The target was a bacterial histidine phosphatase family protein: MRSTMAPGGGSHRDACPPRKKRPPPRRRQSVLSVMDLFLIRHGQSQNNALPESQRVEDPGLTEIGHEQAKRLGEWISVLGLTKLVTSPFRRALQTTEPIRRATGLVPEVRTELHEQGGCYRGHTVENTVGRPGLTRAEIEQEFEGFGVADDIDGWWKSKPYEDFATARRRALELLQWTHKQFAETDERVAFVSHGDLMLLFLKHFHAETLDCPCNTSVTTVQIASGGGTQLTDFDRTEHLSPDLVTR

The starting binder was a 125-residue nanobody (VHH): QVQLVETGGGLVQAGGSLRLSCAASGRTISSYTMAWFRQAPGTEREFVALINYKGLTLYADSVKGRFVISRDNDKNMAYLQMNSLKSEDTAIYYCGAARTRDLYEARSPDEYAYWGQGTQVTVSS

Backbone model:
Amino acid sequence: MRSTMAPGGGSHRDACPPRKKRPPPRRRQSVLSVMDLFLIRHGQSQNNALPESQRVEDPGLTEIGHEQAKRLGEWISVLGLTKLVTSPFRRALQTTEPIRRATGLVPEVRTELHEQGGCYRGHTVENTVGRPGLTRAEIEQEFEGFGVADDIDGWWKSKPYEDFATARRRALELLQWTHKQFAETDERVAFVSHGDLMLLFLKHFHAETLDCPCNTSVTTVQIASGGGTQLTDFDRTEHLSPDLVTR
Amino acid sequence: QVQLVETGGGLVQAGGSLRLSCAASGRTISSYTMAWFRQAPGTEREFVALINYKGLTLYADSVKGRFVISRDNDKNMAYLQMNSLKSEDTAIYYCGAARTRDLYEARSPDEYAYWGQGTQVTVSS
Repeated sequence: MRSTMAPGGGSHRDACPPRKKRPPPRRRQSVLSVMDLFLIRHGQSQNNALPESQRVEDPGLTEIGHEQAKRLGEWISVLGLTKLVTSPFRRALQTTEPIRRATGLVPEVRTELHEQGGCYRGHTVENTVGRPGLTRAEIEQEFEGFGVADDIDGWWKSKPYEDFATARRRALELLQWTHKQFAETDERVAFVSHGDLMLLFLKHFHAETLDCPCNTSVTTVQIASGGGTQLTDFDRTEHLSPDLVTR
Repeated sequence: QVQLVETGGGLVQAGGSLRLSCAASGRTISSYTMAWFRQAPGTEREFVALINYKGLTLYADSVKGRFVISRDNDKNMAYLQMNSLKSEDTAIYYCGAARTRDLYEARSPDEYAYWGQGTQVTVSS
């Protein structure tokens, strides 16, 4: 009879209450697994802090954003992360760096984690112009120790603005990829991504409408063997003092 | 709950300018799409302009090039700069806040949970 709680670190607040309740002979893969997914919104970026007329296509973090990311790295490092995956946007890469330092994990840069809309400039829908996004060489030069796939060569390739319908489908593809990679594992995976993509991702399995999460917030999702997917905690900011909470 | 209060309406000659302000309270507007709609007597409330949380804007064809929507999240304000005003712009102007993030859905007044009381703009010939 196995009714063990998964051992969690004392500081892992996104762990669910213990699941309980009967058993058979096992092949090695018959052990039930629960993977934990940690969705992290990037820290405050220069566009978050600027009037819209001054916003740029791929801003970095503000000083507040860097402090948020530092505190995030200290806090999340005790959660036993096994994988770290990040958006190719500069603000996400910068948010990921303290996590990399704290955990020793090699972040995997994946284009699918980018924000709704892609990389563009312009302030009116009809006047947007797609921009290339960072190249592999640019990411490797600035973000030493990140795993950059060969297909990141201007990761957006100056494609047009991505509408919400397209981003909703990309979020589903990301969820399906996540299930394929991790659903039969006990991995503890962090995705450093963006507010709109995270909300679109969650909408595929969570019915309630959610507000955009805070910068560097941590949202937890559990995926059980067999693919059951559940939001277990949303918009956690315990690593931030009140004056550092931004949206 | 978000409370919205419009100011800046009034009487202006054709060709003139006005700037409308929408002051929000109760919650920060930083995560909302903010919009201006207008309604002339005997008509339905008509979309004018919107600005989403990322600062991307969308305008009704009738106002493109003449009106500029903006927001200031630090002051919890949205604005509508109206230039080159025409008599056809005469209406009550309403500020709205919506949780929807899809720009094209946000052109529908049905997406807006919060509205101001409206401010009258009258353009004389």

The site combined target loops, including Gln116, His123 to Glu126, Tyr161 and Asp211, with helical residues such as Phe164, Asp196 and Leu199. The nanobody, numbered sequentially, approached mainly through CDR2 and CDR3. Each variant was compared with the reference, the best design up to that point. All structures and binding outcomes here were computed, not measured.

## Variant 1: R99D

Binder Arg99, in CDR3, formed a salt bridge with target Asp211. Its replacement by aspartate was predicted to bind worse, and the starting design remained the reference. The variant could not be placed reliably on the target, plausibly because two negative charges would now face each other.

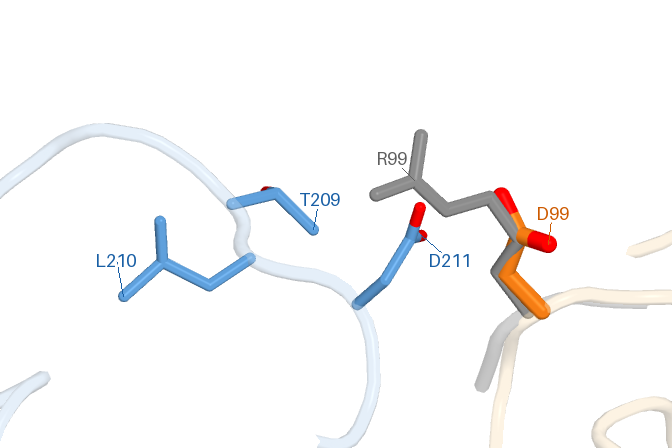
R99D near target Leu210 and Asp211, with the old side chain gray, the new one orange and target residues blue. Only one of the repeated predictions is pictured each time, with dashes for its possible hydrogen bonds; the text follows the consensus of the predictions, so the two can differ.

## Variant 2: D102L

Binder Asp102, also in CDR3, rested against target Phe164. Leucine here ranked far worse and was discarded. No dependable binding arrangement emerged, so contacts could not explain the loss. Although leucine often suits an aromatic neighbor, this position may have needed aspartate's charge or shape.

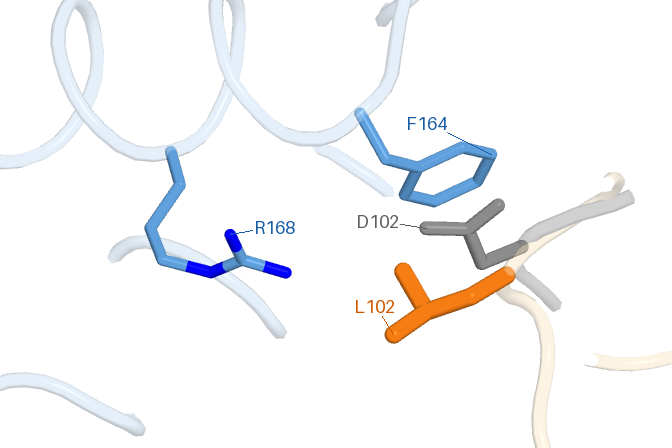
D102L, overlaid on the reference pose, with target Phe164 and Arg168.

## Variant 3: S30R

Binder Ser30, in CDR1, had no consistent contact with the target. The replacement was predicted to be neutral and was not kept. The longer arginine only grazed target Arg247, which suggested that the position lay at the margin of the interface.

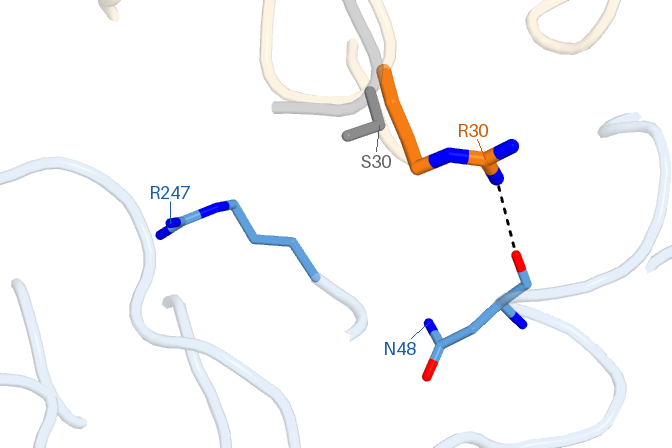
S30R with target Asn48 and Arg247.

## Variant 4: T57I

Binder Thr57, in CDR2, made backbone-to-backbone hydrogen bonds with target His123 and Val125, and further hydrogen bonds to the His123 backbone and to Thr124. The isoleucine variant was superior by the score and became the reference.

The backbone pairing survived, while packing against target Thr124 took the place of the other bonds. Both side chains are beta-branched and favor an extended backbone, so isoleucine probably preserved the geometry while burying more nonpolar surface.

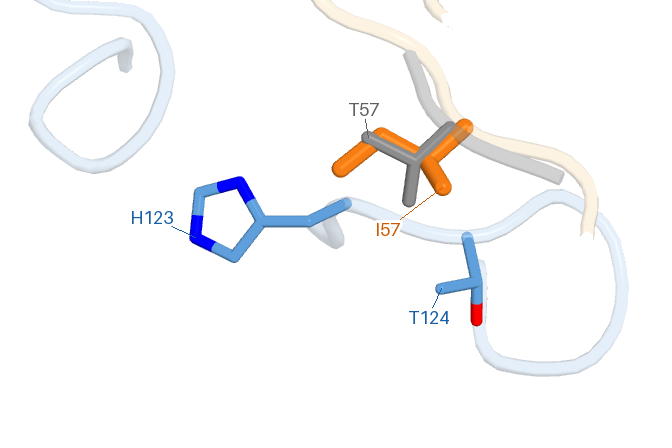
T57I beside target His123 and Thr124.

## Variant 5: Y53F

In the reference, CDR2 residue Tyr53 lay against target Asp196 and hydrogen-bonded to it and to Glu115, with a backbone bond to target Arg55. Removing its hydroxyl left the ranking about the same, and tyrosine stayed. Phenylalanine kept the contact with Asp196 without those bonds, implying that they brought little net benefit.

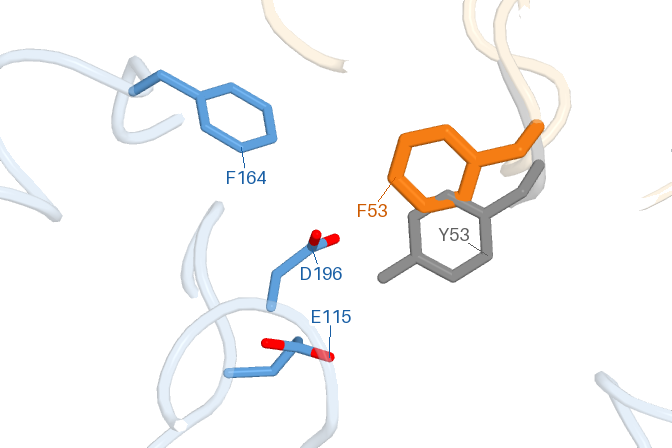
Y53F among target Glu115, Phe164 and Asp196.

## Variant 6: L103P

Binder Leu103, in CDR3, touched target Val125. Proline was predicted to be beneficial, giving a new reference carrying T57I+L103P.

Its ring met both Val125 and Phe164 of the target, although binder Leu56 and Ile57 lost their packing against target Thr124. Proline restricts the backbone, so it may have steadied CDR3 as well as fitting between two hydrophobic side chains.

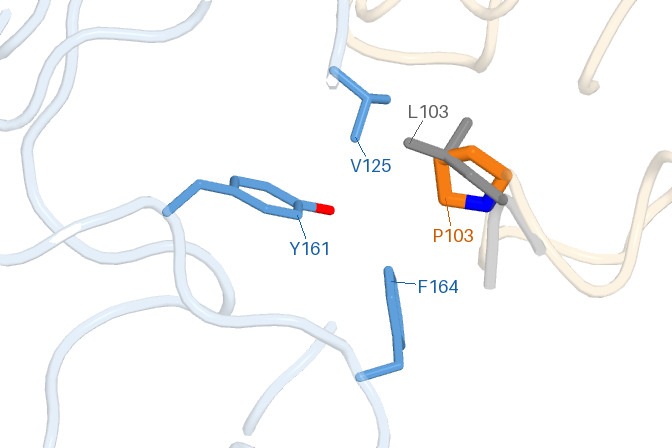
L103P with target Val125, Tyr161 and Phe164.

## Variant 7: D102S

Binder Asp102, now next to proline, still leaned on target Phe164. The serine variant was inferior by the score and was dropped.

Serine kept that contact, and binder Leu56 regained target Thr124, so the contacts offered no clear explanation. With both a hydrophobic and a small polar replacement ranking lower, the carboxylate itself may have mattered, perhaps through attraction to nearby target Arg168.

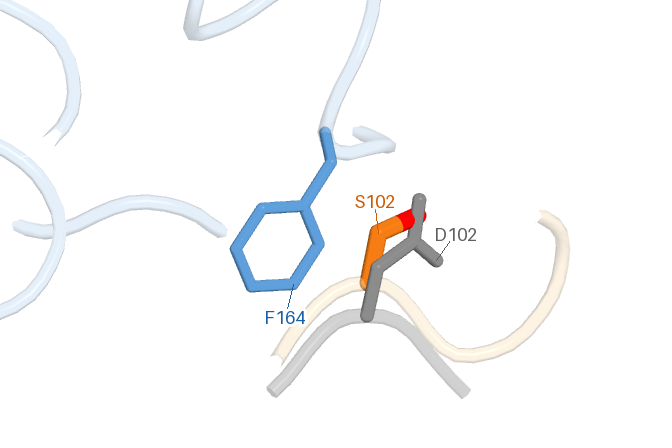
D102S against target Phe164.

## Variant 8: P103I

Binder Pro103 sat against target Val125 and Phe164. With isoleucine, the nanobody was predicted to bind worse, so proline was retained.

Isoleucine lost both contacts and merely brushed target Tyr161. Binder Tyr104 also came away from target Val125, though binder Leu56 recovered target Thr124. Since leucine too had ranked below proline, the compact, rigid ring seemed more important than hydrophobicity alone.

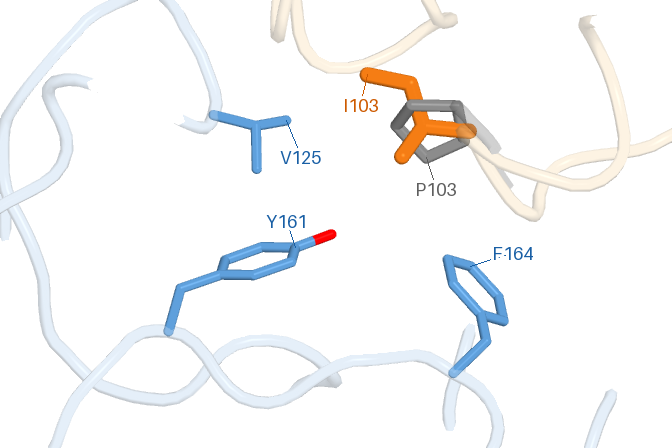
P103I with target Val125, Tyr161 and Phe164.

## Variant 9: L56V

Binder Leu56, in CDR2, nestled among target His123, Val125 and Tyr161. Shortening it to valine was predicted to be strongly deleterious, and the reference stood. The modelled complex was too uncertain to interpret. Valine is one carbon smaller and branches closer to the backbone, so it may have failed to fill the space that leucine occupied.

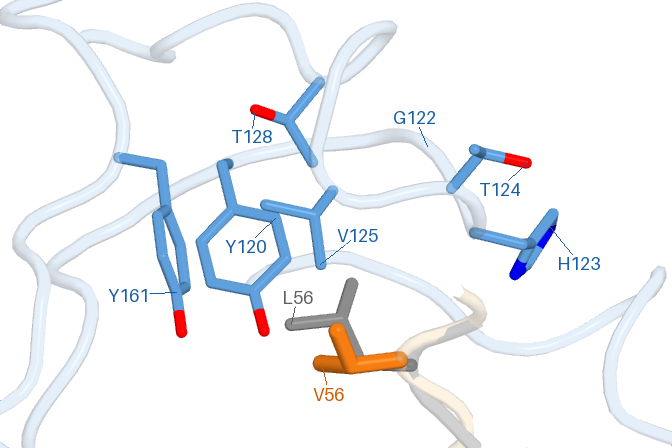
L56V, overlaid on the reference pose, with target residues including Tyr120, His123, Val125 and Tyr161.

## Variant 10: R99Y

Binder Arg99 still paired with target Asp211. Tyrosine in its place was equivalent by the score and was not adopted.

It made only glancing contact with Asp211, and elsewhere binder Asp61 no longer sat close to the like charge of target Glu126. The salt bridge thus appeared dispensable, and the earlier loss with aspartate more likely reflected repulsion than the absence of arginine.

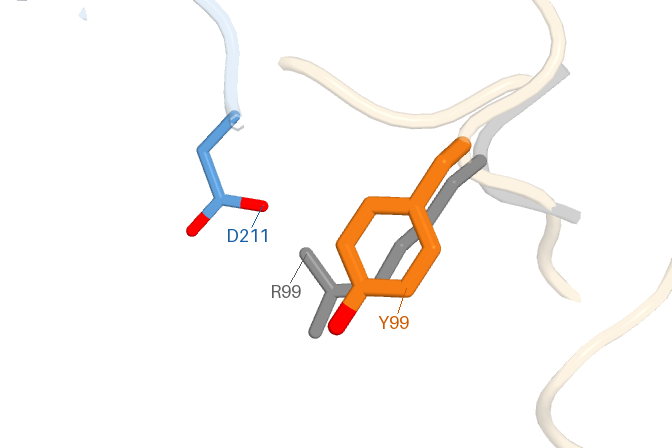
R99Y beside target Asp211.

## Variant 11: L58R

Binder Leu58, in CDR2, lay against target Val125. The arginine variant ranked worse and was set aside.

Arginine scarcely reached Val125 and formed no salt bridge with neighboring target Glu126. Binder Leu56 and Ile57 regained target Thr124, and binder Asp61 moved away from Glu126, but these shifts evidently did not offset the cost of replacing a hydrophobic partner for Val125 with a charged one.

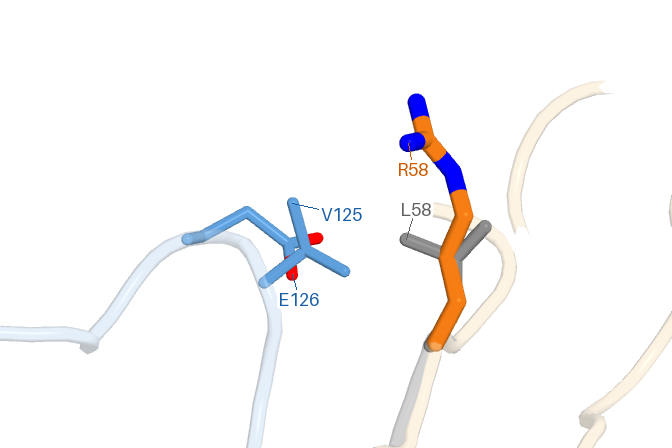
L58R with target Val125 and Glu126.

## Variant 12: K54R

Binder Lys54, in CDR2, formed a salt bridge with target Asp196, hydrogen bonds to the side chain and backbone of target Gln116, and a backbone bond to target Arg55. Arginine was predicted to bind better, and the reference became T57I+L103P+K54R.

The Gln116 and Asp196 interactions persisted, the Arg55 bond disappeared, and the side chain now lay against target Glu115. Arginine's broad guanidinium group can donate hydrogen bonds in several directions, which probably suited this acidic, polar pocket.

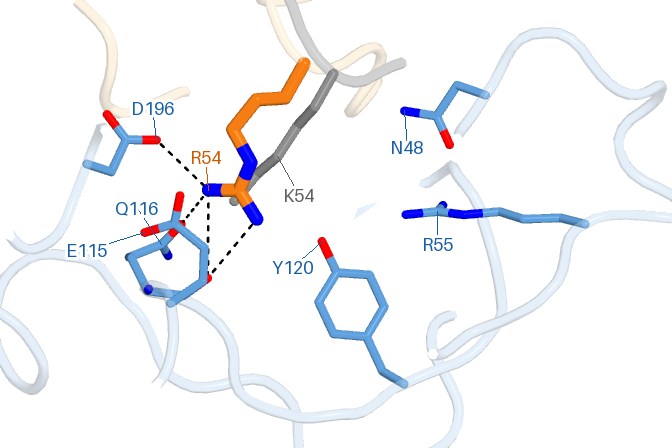
K54R among target residues including Glu115, Gln116 and Asp196.

## Variant 13: R54L

Binder Arg54 engaged target Glu115, Gln116 and Asp196. Leucine was far inferior by the score, leaving the reference unchanged.

All three contacts vanished, and the position made only a backbone hydrogen bond to target Arg55. Binder Leu56 and Ile57 again met target Thr124, while binder Leu58 lost a contact with target Glu126. A nonpolar side chain presumably left the pocket's charged and polar groups without a partner.

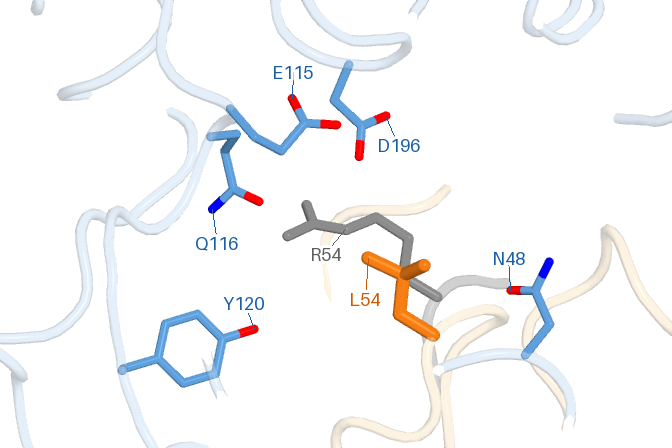
R54L with target residues including Glu115, Gln116 and Asp196.

## Variant 14: R101Y

Binder Arg101, in CDR3, ran along target Phe164, Leu199 and Cys212 and made a salt bridge with Asp196. Tyrosine was predicted to be deleterious and was not carried forward.

The ring contacted target Phe164, Asp196 and Leu199, but the salt bridge and the Cys212 contact were gone, as was binder Leu58's contact with target Glu126. Aromatic packing apparently could not stand in for arginine's combination of reach and charge.

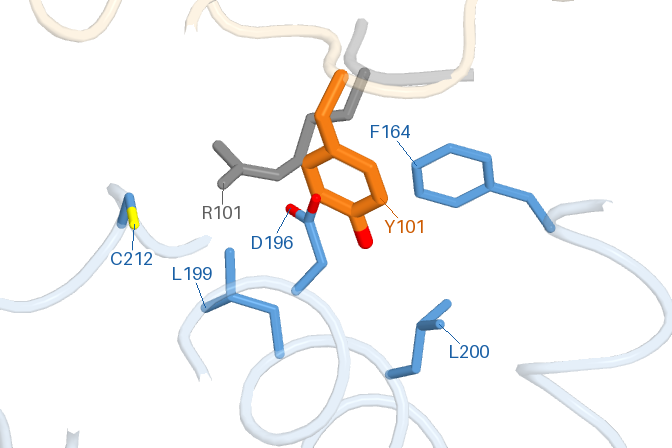
R101Y among target residues including Phe164, Asp196, Leu199 and Cys212.

## Variant 15: R54N

Binder Arg54 touched target Glu115, hydrogen-bonded to Gln116 and paired with Asp196. The asparagine variant ranked worse, so arginine remained.

Asparagine only skimmed target Arg55 and Asp196. The neighboring CDR2 contacts shifted as they had with leucine, and binder Arg101 gained packing against target Asp196. Polarity alone seemed insufficient, since the two best residues at position 54 were both long and positively charged.

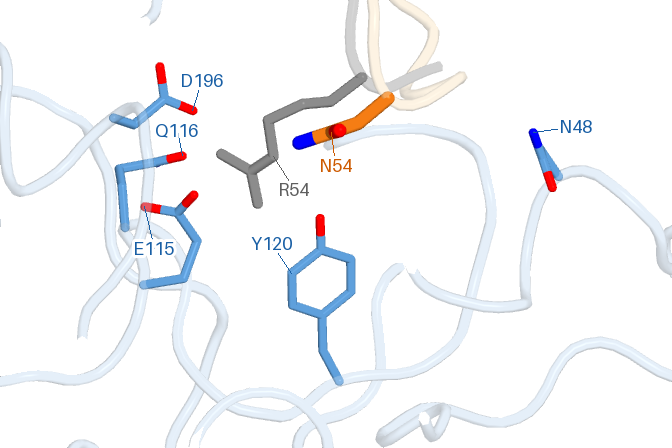
R54N with target residues including Glu115, Gln116 and Asp196.

## Variant 16: R101K

Binder Arg101 combined its salt bridge to target Asp196 with contacts to Phe164, Leu199 and Cys212. Lysine was predicted to bind worse, and the reference was kept.

The salt bridge and the Phe164 contact held, but those with Leu199 and Cys212 were lost, while binder Ile51 newly touched target Glu52. Tyrosine had supplied packing without charge, and lysine supplied charge with less packing, so the position probably needed both.

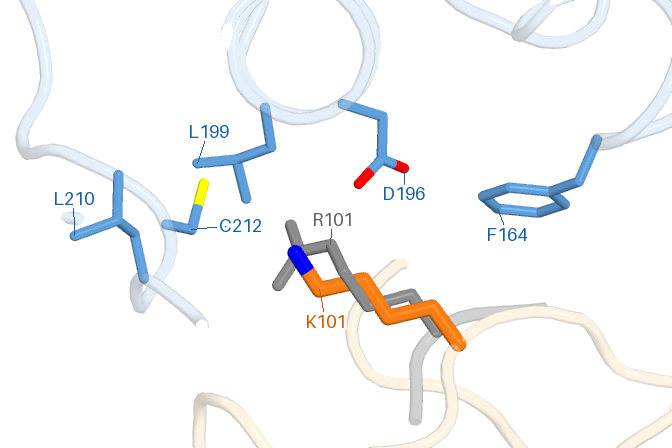
R101K among target residues including Phe164, Asp196, Leu199 and Cys212.

## The final design and its interface

The best design carried K54R+T57I+L103P. It ranked far better than the start, and its interface was predicted with confidence.

Its sequence was: QVQLVETGGGLVQAGGSLRLSCAASGRTISSYTMAWFRQAPGTEREFVALINYRGLILYADSVKGRFVISRDNDKNMAYLQMNSLKSEDTAIYYCGAARTRDPYEARSPDEYAYWGQGTQVTVSS

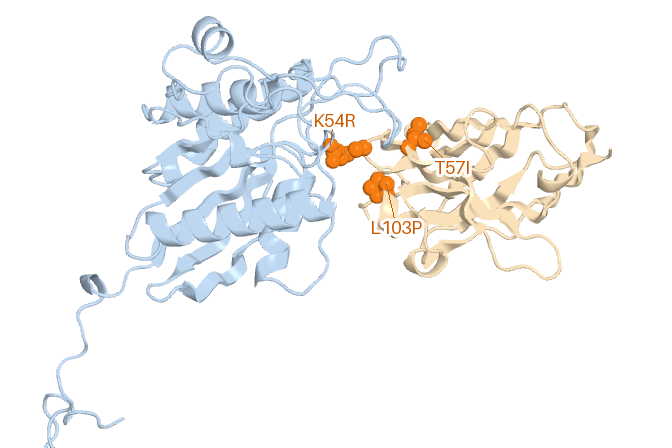
The whole final complex, with the target pale blue, the binder pale orange and the side chains that differ from the start as orange spheres.

The predictions favored two binder arginines converging on target Asp196. Arg54 also engaged target Glu115 and Gln116, while Arg101 lay along target Phe164, Leu199 and Cys212. Lysine ranked lower at both positions, as did every uncharged replacement tried.

Around target Val125, they favored hydrophobic side chains of particular shapes: leucine at binder positions 56 and 58, proline at 103, and isoleucine at 57, whose backbone paired with target His123 and Val125. Beside target Phe164, binder Asp102 was preferred to leucine or serine, for reasons that remained uncertain.

Binder position 30, the Tyr53 hydroxyl and the Arg99 salt bridge appeared to matter less. The changes the predictions most argued against were a nonpolar residue at 54 or 102 and a shorter side chain at 56, followed by others such as arginine at 58 and an acid at 99, facing target Asp211.